# Substitutions in an antibody Fv against fluorescence recovery protein

Target, bacterial fluorescence recovery protein: MADLRWSHSEKEVARAAFDAALSRELAAIRKESVAMLERSATSVEVWQVHDFLSEKRDEVDRKYDYRYSVLISVFGRLLHEGWLNETDLTGISPEKLQLIQRSAAAWEKVDA

Starting Fv, numbered sequentially along each chain: VH: QVQLVQSGAEVKKPGASVKVSCKASGYTFTKYYINWVRQAPGQGLEWMGLINPYSGVTNYAQKLQGRVTMTTDTSTSTAYMELRSLRSDDTAVYYCARSYGYRSFPYWGQGTLVTVSS VL: DIQMTQSPSSLSASVGDRVTITCKASQNIEFQLGWYQQKPGKAPKRLIYSASLLSSGVPSRFSGSGSGTEFTLTISNLQPEDFATYYCQQTDDPPWTFGQGTKLEIK

All structures and binding effects here are computed, not measured, and may be mistaken.

## 1. VH and VL as given, with VL S56Y

What does VL S56Y in CDR-L2 do to the starting design, the first baseline?

Result: The mutant is level by the score and is not kept. Tyrosine retains serine's backbone hydrogen bond and packing with target E108 and also reaches K109, without evident benefit.

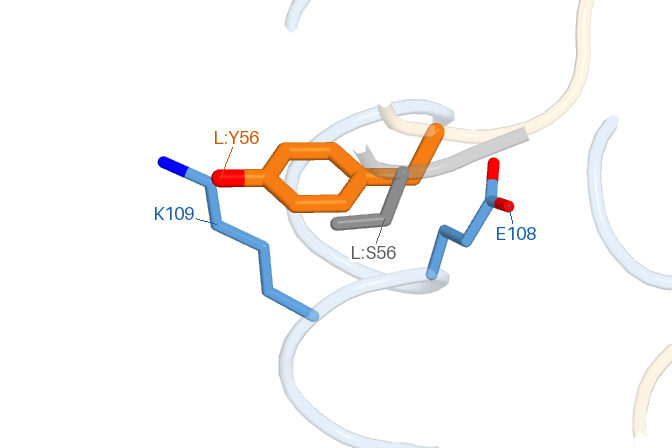
VL S56Y beside target E108 and K109, with the old side chain gray, the new one orange and target residues blue. The close-ups each come from a single predicted structure, whose polar contacts are dashed; a bond that most other predictions lack is treated as absent in the text.

## 2. VH R98I

Does removing a CDR-H3 charge through VH R98I matter?

Result: The mutant ties in silico, so the baseline stands. Arginine only grazes target D111 and A112, and isoleucine makes no lasting contact, so there is probably little to lose in this pose.

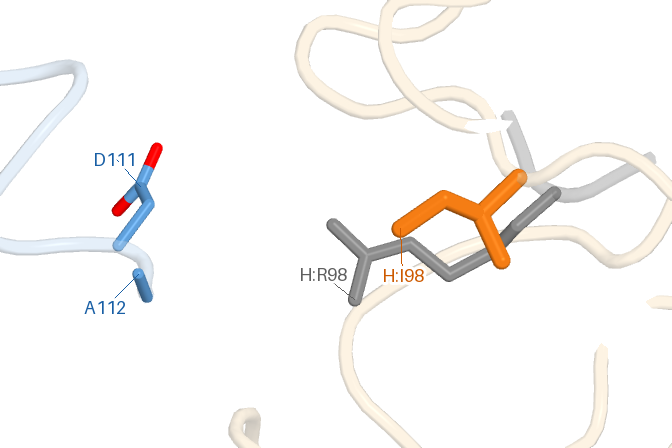
VH R98I with target D111 and A112.

## 3. VH G56A

How does VH G56A, adding a methyl group in CDR-H2, fare?

Result: It is comparable by the score and is set aside. Alanine brushes target R39, where glycine has no stable contact, and VH Y54 gains a hydrogen bond to target E55. Neither appears to add much.

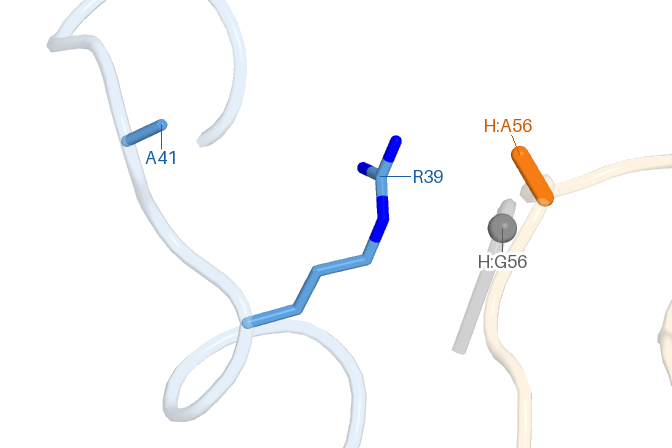
VH G56A with target R39 and A41.

## 4. VH R103N, VL L54R

What follows from pairing VH R103N in CDR-H3 with VL L54R in CDR-L2?

Result: The pair outperforms the start in silico and becomes the baseline. VH R103 packs against target E81 and W83 and hydrogen-bonds to the E81 backbone; the shorter asparagine bonds to the H80 backbone instead. VL position 54 only skims target E108 with either residue. Elsewhere, VH Y54, S55 and G56 gain hydrogen bonds to target E55, E32 and R39, respectively. Neither substitution can be credited alone.

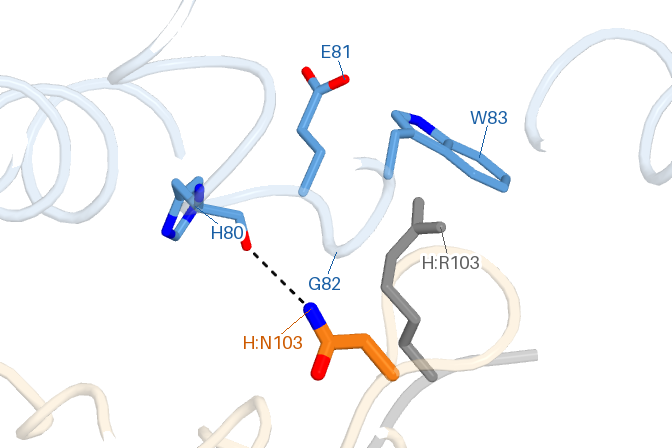
VH R103N with target H80, E81, G82 and W83.

## 5. VH Y54W, VH N103T

How do VH Y54W in CDR-H2 and VH N103T compare with the baseline?

Result: The mutant is inferior by the score and is dropped. Tryptophan extends the packing from target F52 and E55 to D51 but loses tyrosine's hydrogen bond to E55. Threonine gives up the bond to the target H80 backbone, and VH S55 loses its bond to target E32. The added packing may not repay these polar losses.

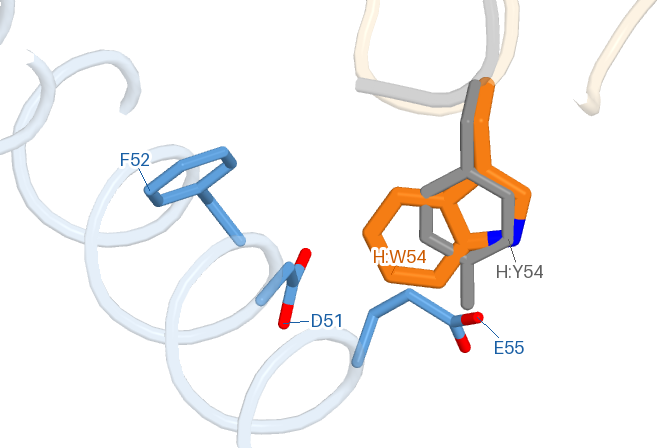
VH Y54W with target D51, F52 and E55, the old binder superimposed on the new pose.

## 6. VH P106K

What happens when VH P106K places a lysine in CDR-H3?

Result: This mutant is superior by the score and is carried forward. Proline has no persistent target contact, whereas lysine forms a salt bridge with target E108 and hydrogen-bonds to the E108 and D111 backbones. VH R98 also gains a salt bridge with target D111, though VH Y54 loses its bond to target E55. A long, positive side chain plausibly suits this acidic end of the target.

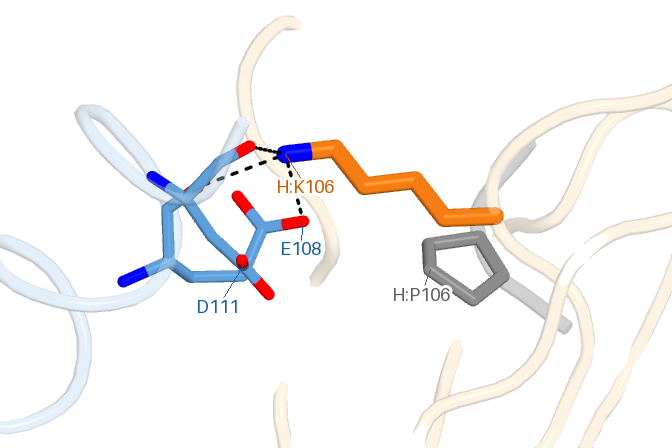
VH P106K with target E108 and D111.

## 7. VH R98Y, VL F31Y, VL S50N, VL S55D

What is the joint effect of VH R98Y and VL F31Y, S50N and S55D?

Result: The mutant underperforms badly in silico and is discarded. In the baseline, VH R98 pairs with target D111, and VL F31 lies against target R24, G82, L84 and N85, while both serines make only glancing contact. The mutant cannot be placed reliably, so its contacts cannot identify the cause.

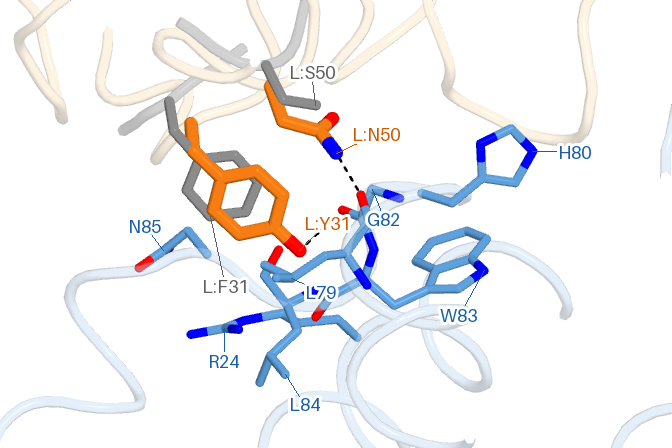
VL F31Y and S50N with target R24, L79, G82 and N85.

## 8. VH G56D, VL S52K

How does the design respond to the charges from VH G56D and VL S52K?

Result: It is far inferior by the score, and the baseline stays. The VH G56 backbone hydrogen-bonds to target R39, and VL S52 to target E86. The new charges look complementary to those partners, yet no dependable pose emerges. Loop shape or crowding might be responsible.

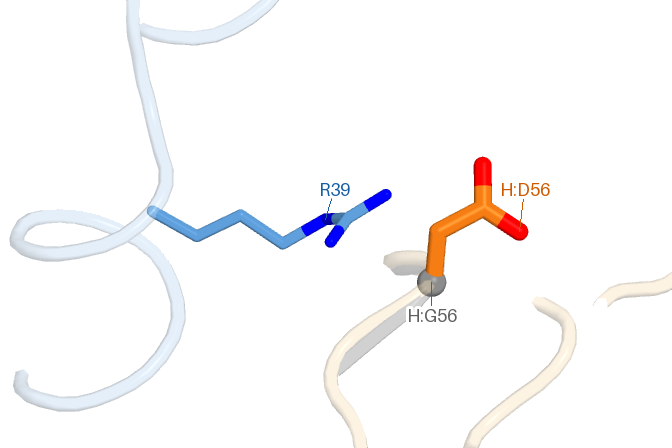
VH G56D near target R39, the mutant superimposed on the earlier pose.

## 9. VH Y54I, S55T, Y100R, Y102F

What comes of combining VH Y54I and S55T in CDR-H2 with VH Y100R and Y102F in CDR-H3?

Result: The combination underperforms by a wide margin in silico and is not kept. Isoleucine loses tyrosine's hold on target F52. Threonine packs against target M36 and F52 but lacks serine's bonds to E32 and R39. Arginine trades contacts with target E59 and E81 for a place near R77, where like charges probably repel. Phenylalanine gains packing with target W83. Several of these changes could contribute.

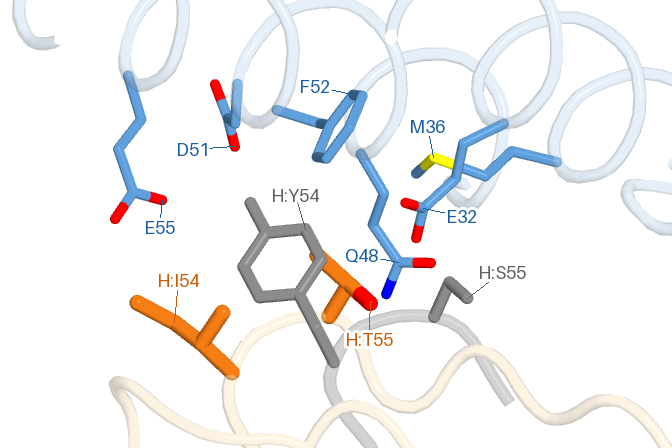
VH S55T and Y54I with target E32, M36, F52 and E55.

## 10. VH S55Q

Does lengthening a polar side chain through VH S55Q make a difference?

Result: By the score the mutant is inferior, so serine remains. Glutamine keeps the hydrogen bond to target E32 and the packing with M36. However, the backbones of VH positions 55 and 56 lose their bonds to target R39, and VH V57 leaves target A35. A small residue seems to seat this loop better.

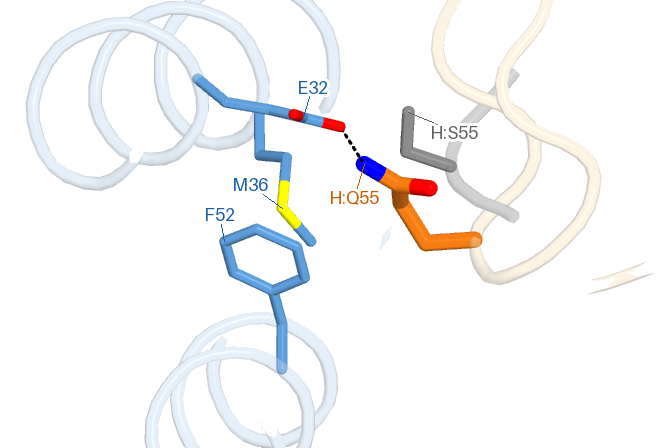
VH S55Q with target E32, M36 and F52.

## 11. VH Y107W, VL F31L

What do VH Y107W in CDR-H3 and VL F31L in CDR-L1 produce?

Result: They give a mutant far inferior by the score, which is dropped. Tryptophan loses tyrosine's hydrogen bond to the target D111 backbone. Leucine packs only against target N85, whereas phenylalanine also covers R24, G82 and L84. That patch may need a broad ring, although the two effects are not separated.

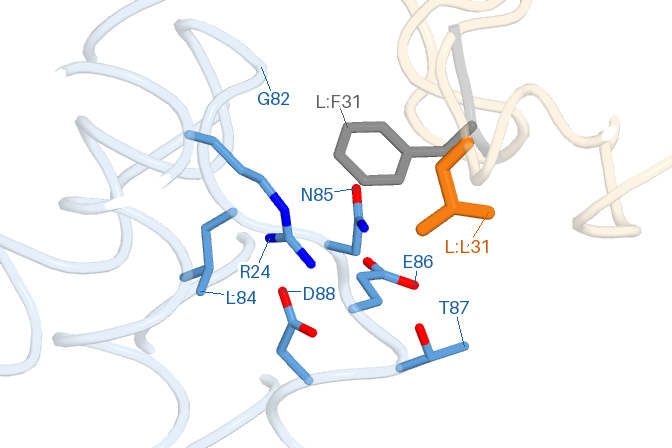
VL F31L with target R24, G82, L84 and N85.

## 12. VH Y100K, VL S56Y

How does VL S56Y fare when joined by VH Y100K?

Result: In silico the mutant outperforms the baseline and replaces it. Lysine abandons tyrosine's contacts with target E59 and E81, while VL Y56 keeps the backbone bond to target E108 and packing with K109. VH K31 gains a salt bridge with target E55, and VH Y54 shifts toward target Q48. The local contacts do not explain the gain; the wider rearrangement might.

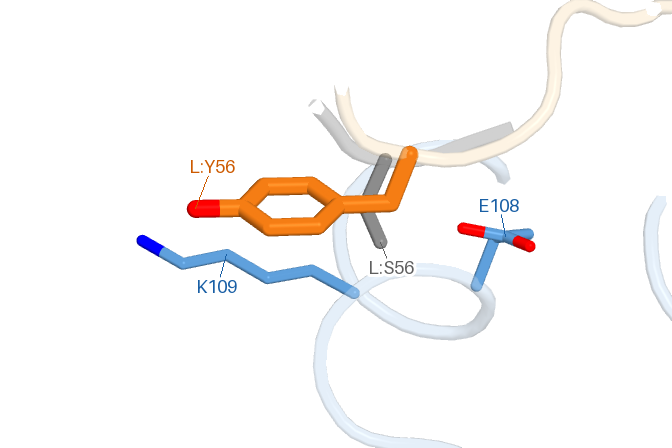
VL S56Y with target E108 and K109.

## 13. VH K100Y, VH Y107F, VL F31Y, VL Q32F

What if the reversion VH K100Y accompanies VH Y107F, VL F31Y and VL Q32F?

Result: The mutant is superior by the score, and all four substitutions enter the baseline. VL Y31 keeps most of phenylalanine's packing and adds hydrogen bonds to the target G82 and W83 backbones, plausibly through its hydroxyl. Restored VH Y100 rests against target E81 and W83. VL F32 loses glutamine's bond to target G82, and VH position 107 remains peripheral. The tyrosines are likely contributors, but neither is tested alone.

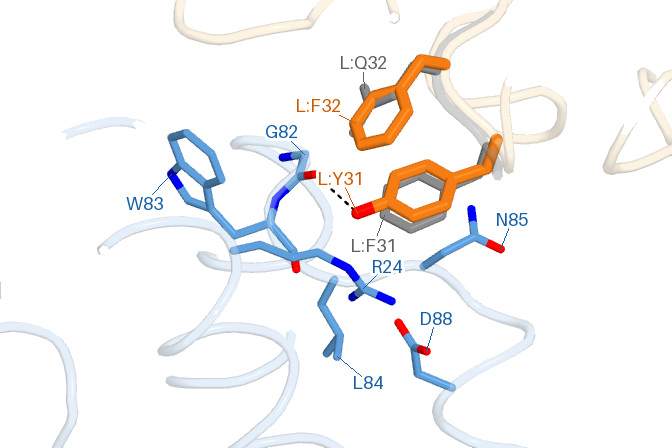
VL F31Y and Q32F with target R24, G82, W83 and N85.

## 14. VH Y54R, VH K106Y, VL Y49R, VL S50V

Where do VH Y54R and K106Y, with VL Y49R and S50V, leave the design?

Result: It underperforms severely in silico, so the baseline is retained. The substitutions remove the rings lying against target F52 and H80 and the lysine pairing with target E108 and D111. They also replace a serine whose backbone bonds to target N85. With no trustworthy pose, the cause remains uncertain.

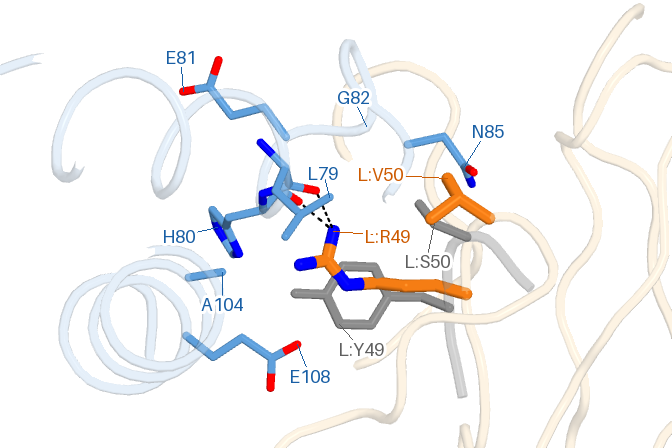
VL Y49R and S50V with target L79, H80, N85 and E108.

## 15. VL R54Y, VL D93N

What is the effect of removing charges through VL R54Y in CDR-L2 and VL D93N in CDR-L3?

Result: The mutant roughly matches the baseline in silico and is not adopted. Before and after, these positions merely brush target E108 and K31, respectively, which probably explains their tolerance.

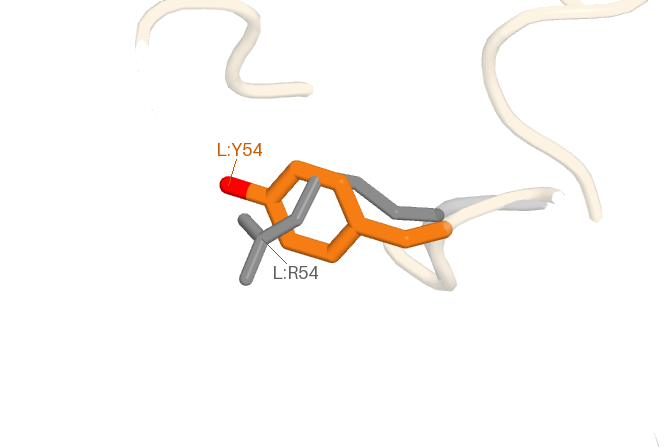
VL R54Y, with no target residue near enough to draw.

## 16. VH Y102I, VL S50G

How do the smaller residues from VH Y102I and VL S50G perform?

Result: The mutant is far inferior by the score and is set aside. Tyrosine spans target A28 and W83, but isoleucine reaches only W83. VH Y100 also loses its packing there, as does VL L53 with target E86. Glycine preserves the backbone bond to target N85. Lost aromatic packing is a plausible cause, though added flexibility from glycine could matter too.

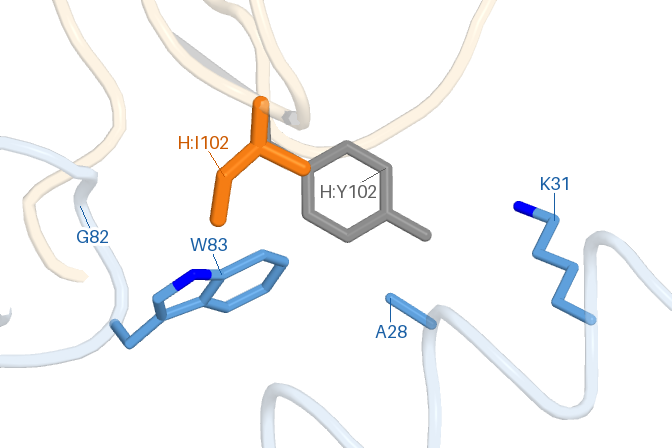
VH Y102I with target A28, K31, G82 and W83.

## 17. VH G26L, VH R98G, VH N103F, VL S52Y

What happens with VH G26L, R98G and N103F alongside VL S52Y?

Result: The mutant greatly underperforms in silico, leaving the baseline unchanged. VH G26 in CDR-H1 scarcely meets target A112, but the others have polar partners: VH R98 with target D111, VH N103 with the target H80 and E81 backbones, and VL S52 with target E86. Disrupting these may be costly, but no reliable pose is available to check.

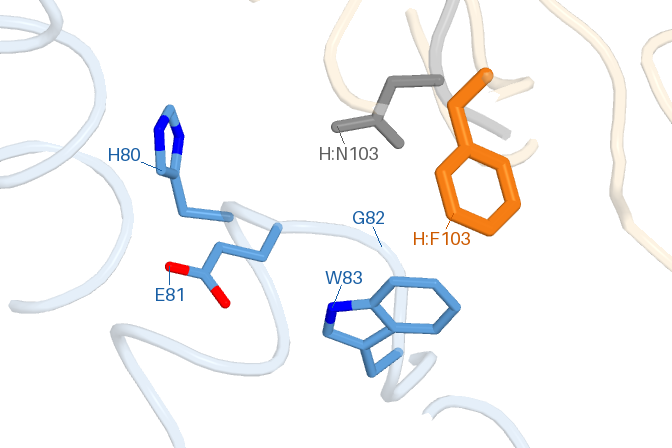
VH N103F with target H80, E81, G82 and W83, the mutant superimposed on the earlier pose.

## The resulting design

Mutant 13 is the best overall, far superior to the start by the score and with a confidently predicted interface. It carries VH R103N, P106K and Y107F, and VL F31Y, Q32F, L54R and S56Y.

Its sequence: VH: QVQLVQSGAEVKKPGASVKVSCKASGYTFTKYYINWVRQAPGQGLEWMGLINPYSGVTNYAQKLQGRVTMTTDTSTSTAYMELRSLRSDDTAVYYCARSYGYNSFKFWGQGTLVTVSS VL: DIQMTQSPSSLSASVGDRVTITCKASQNIEYFLGWYQQKPGKAPKRLIYSASLRSYGVPSRFSGSGSGTEFTLTISNLQPEDFATYYCQQTDDPPWTFGQGTKLEIK

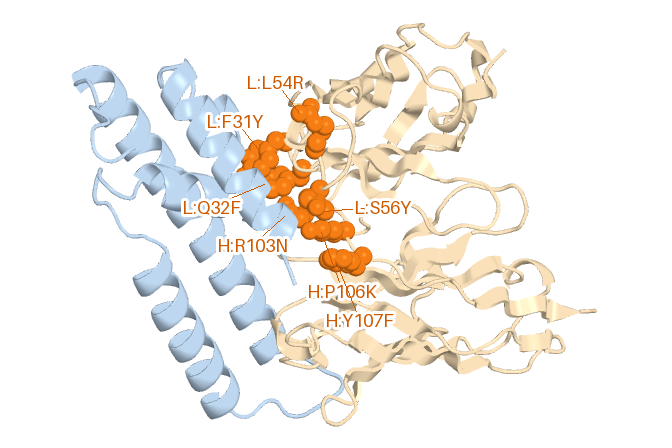
The whole final complex, with the target pale blue, the binder pale orange and side chains that differ from the start as orange spheres.

## What the predictions favor

Near target E108 and D111, the predictions favor positive side chains. VH K106 has the clearest support, as a lone substitution, and VH R98 and VL R46 add salt bridges.

Along target H80 to N85, they favor aromatic packing combined with hydrogen bonds to the backbone: tyrosines at VL 31, VL 49 and VH 102, and asparagine at VH 103. VH Y100 packs here too but appears replaceable. Much of this evidence comes from combined substitutions.

Around target E32, M36 and R39, they favor a small serine at VH 55, with VH Y33 and N52 also bonding to target E32 and VH Y54 covering target F52.

The predictions argue against lengthening VH S55 and, less directly, against trading interface rings for aliphatic side chains, putting arginine close to target R77, or replacing small polar contacts with bulky residues. An opposite charge nearby does not by itself ensure better predicted binding.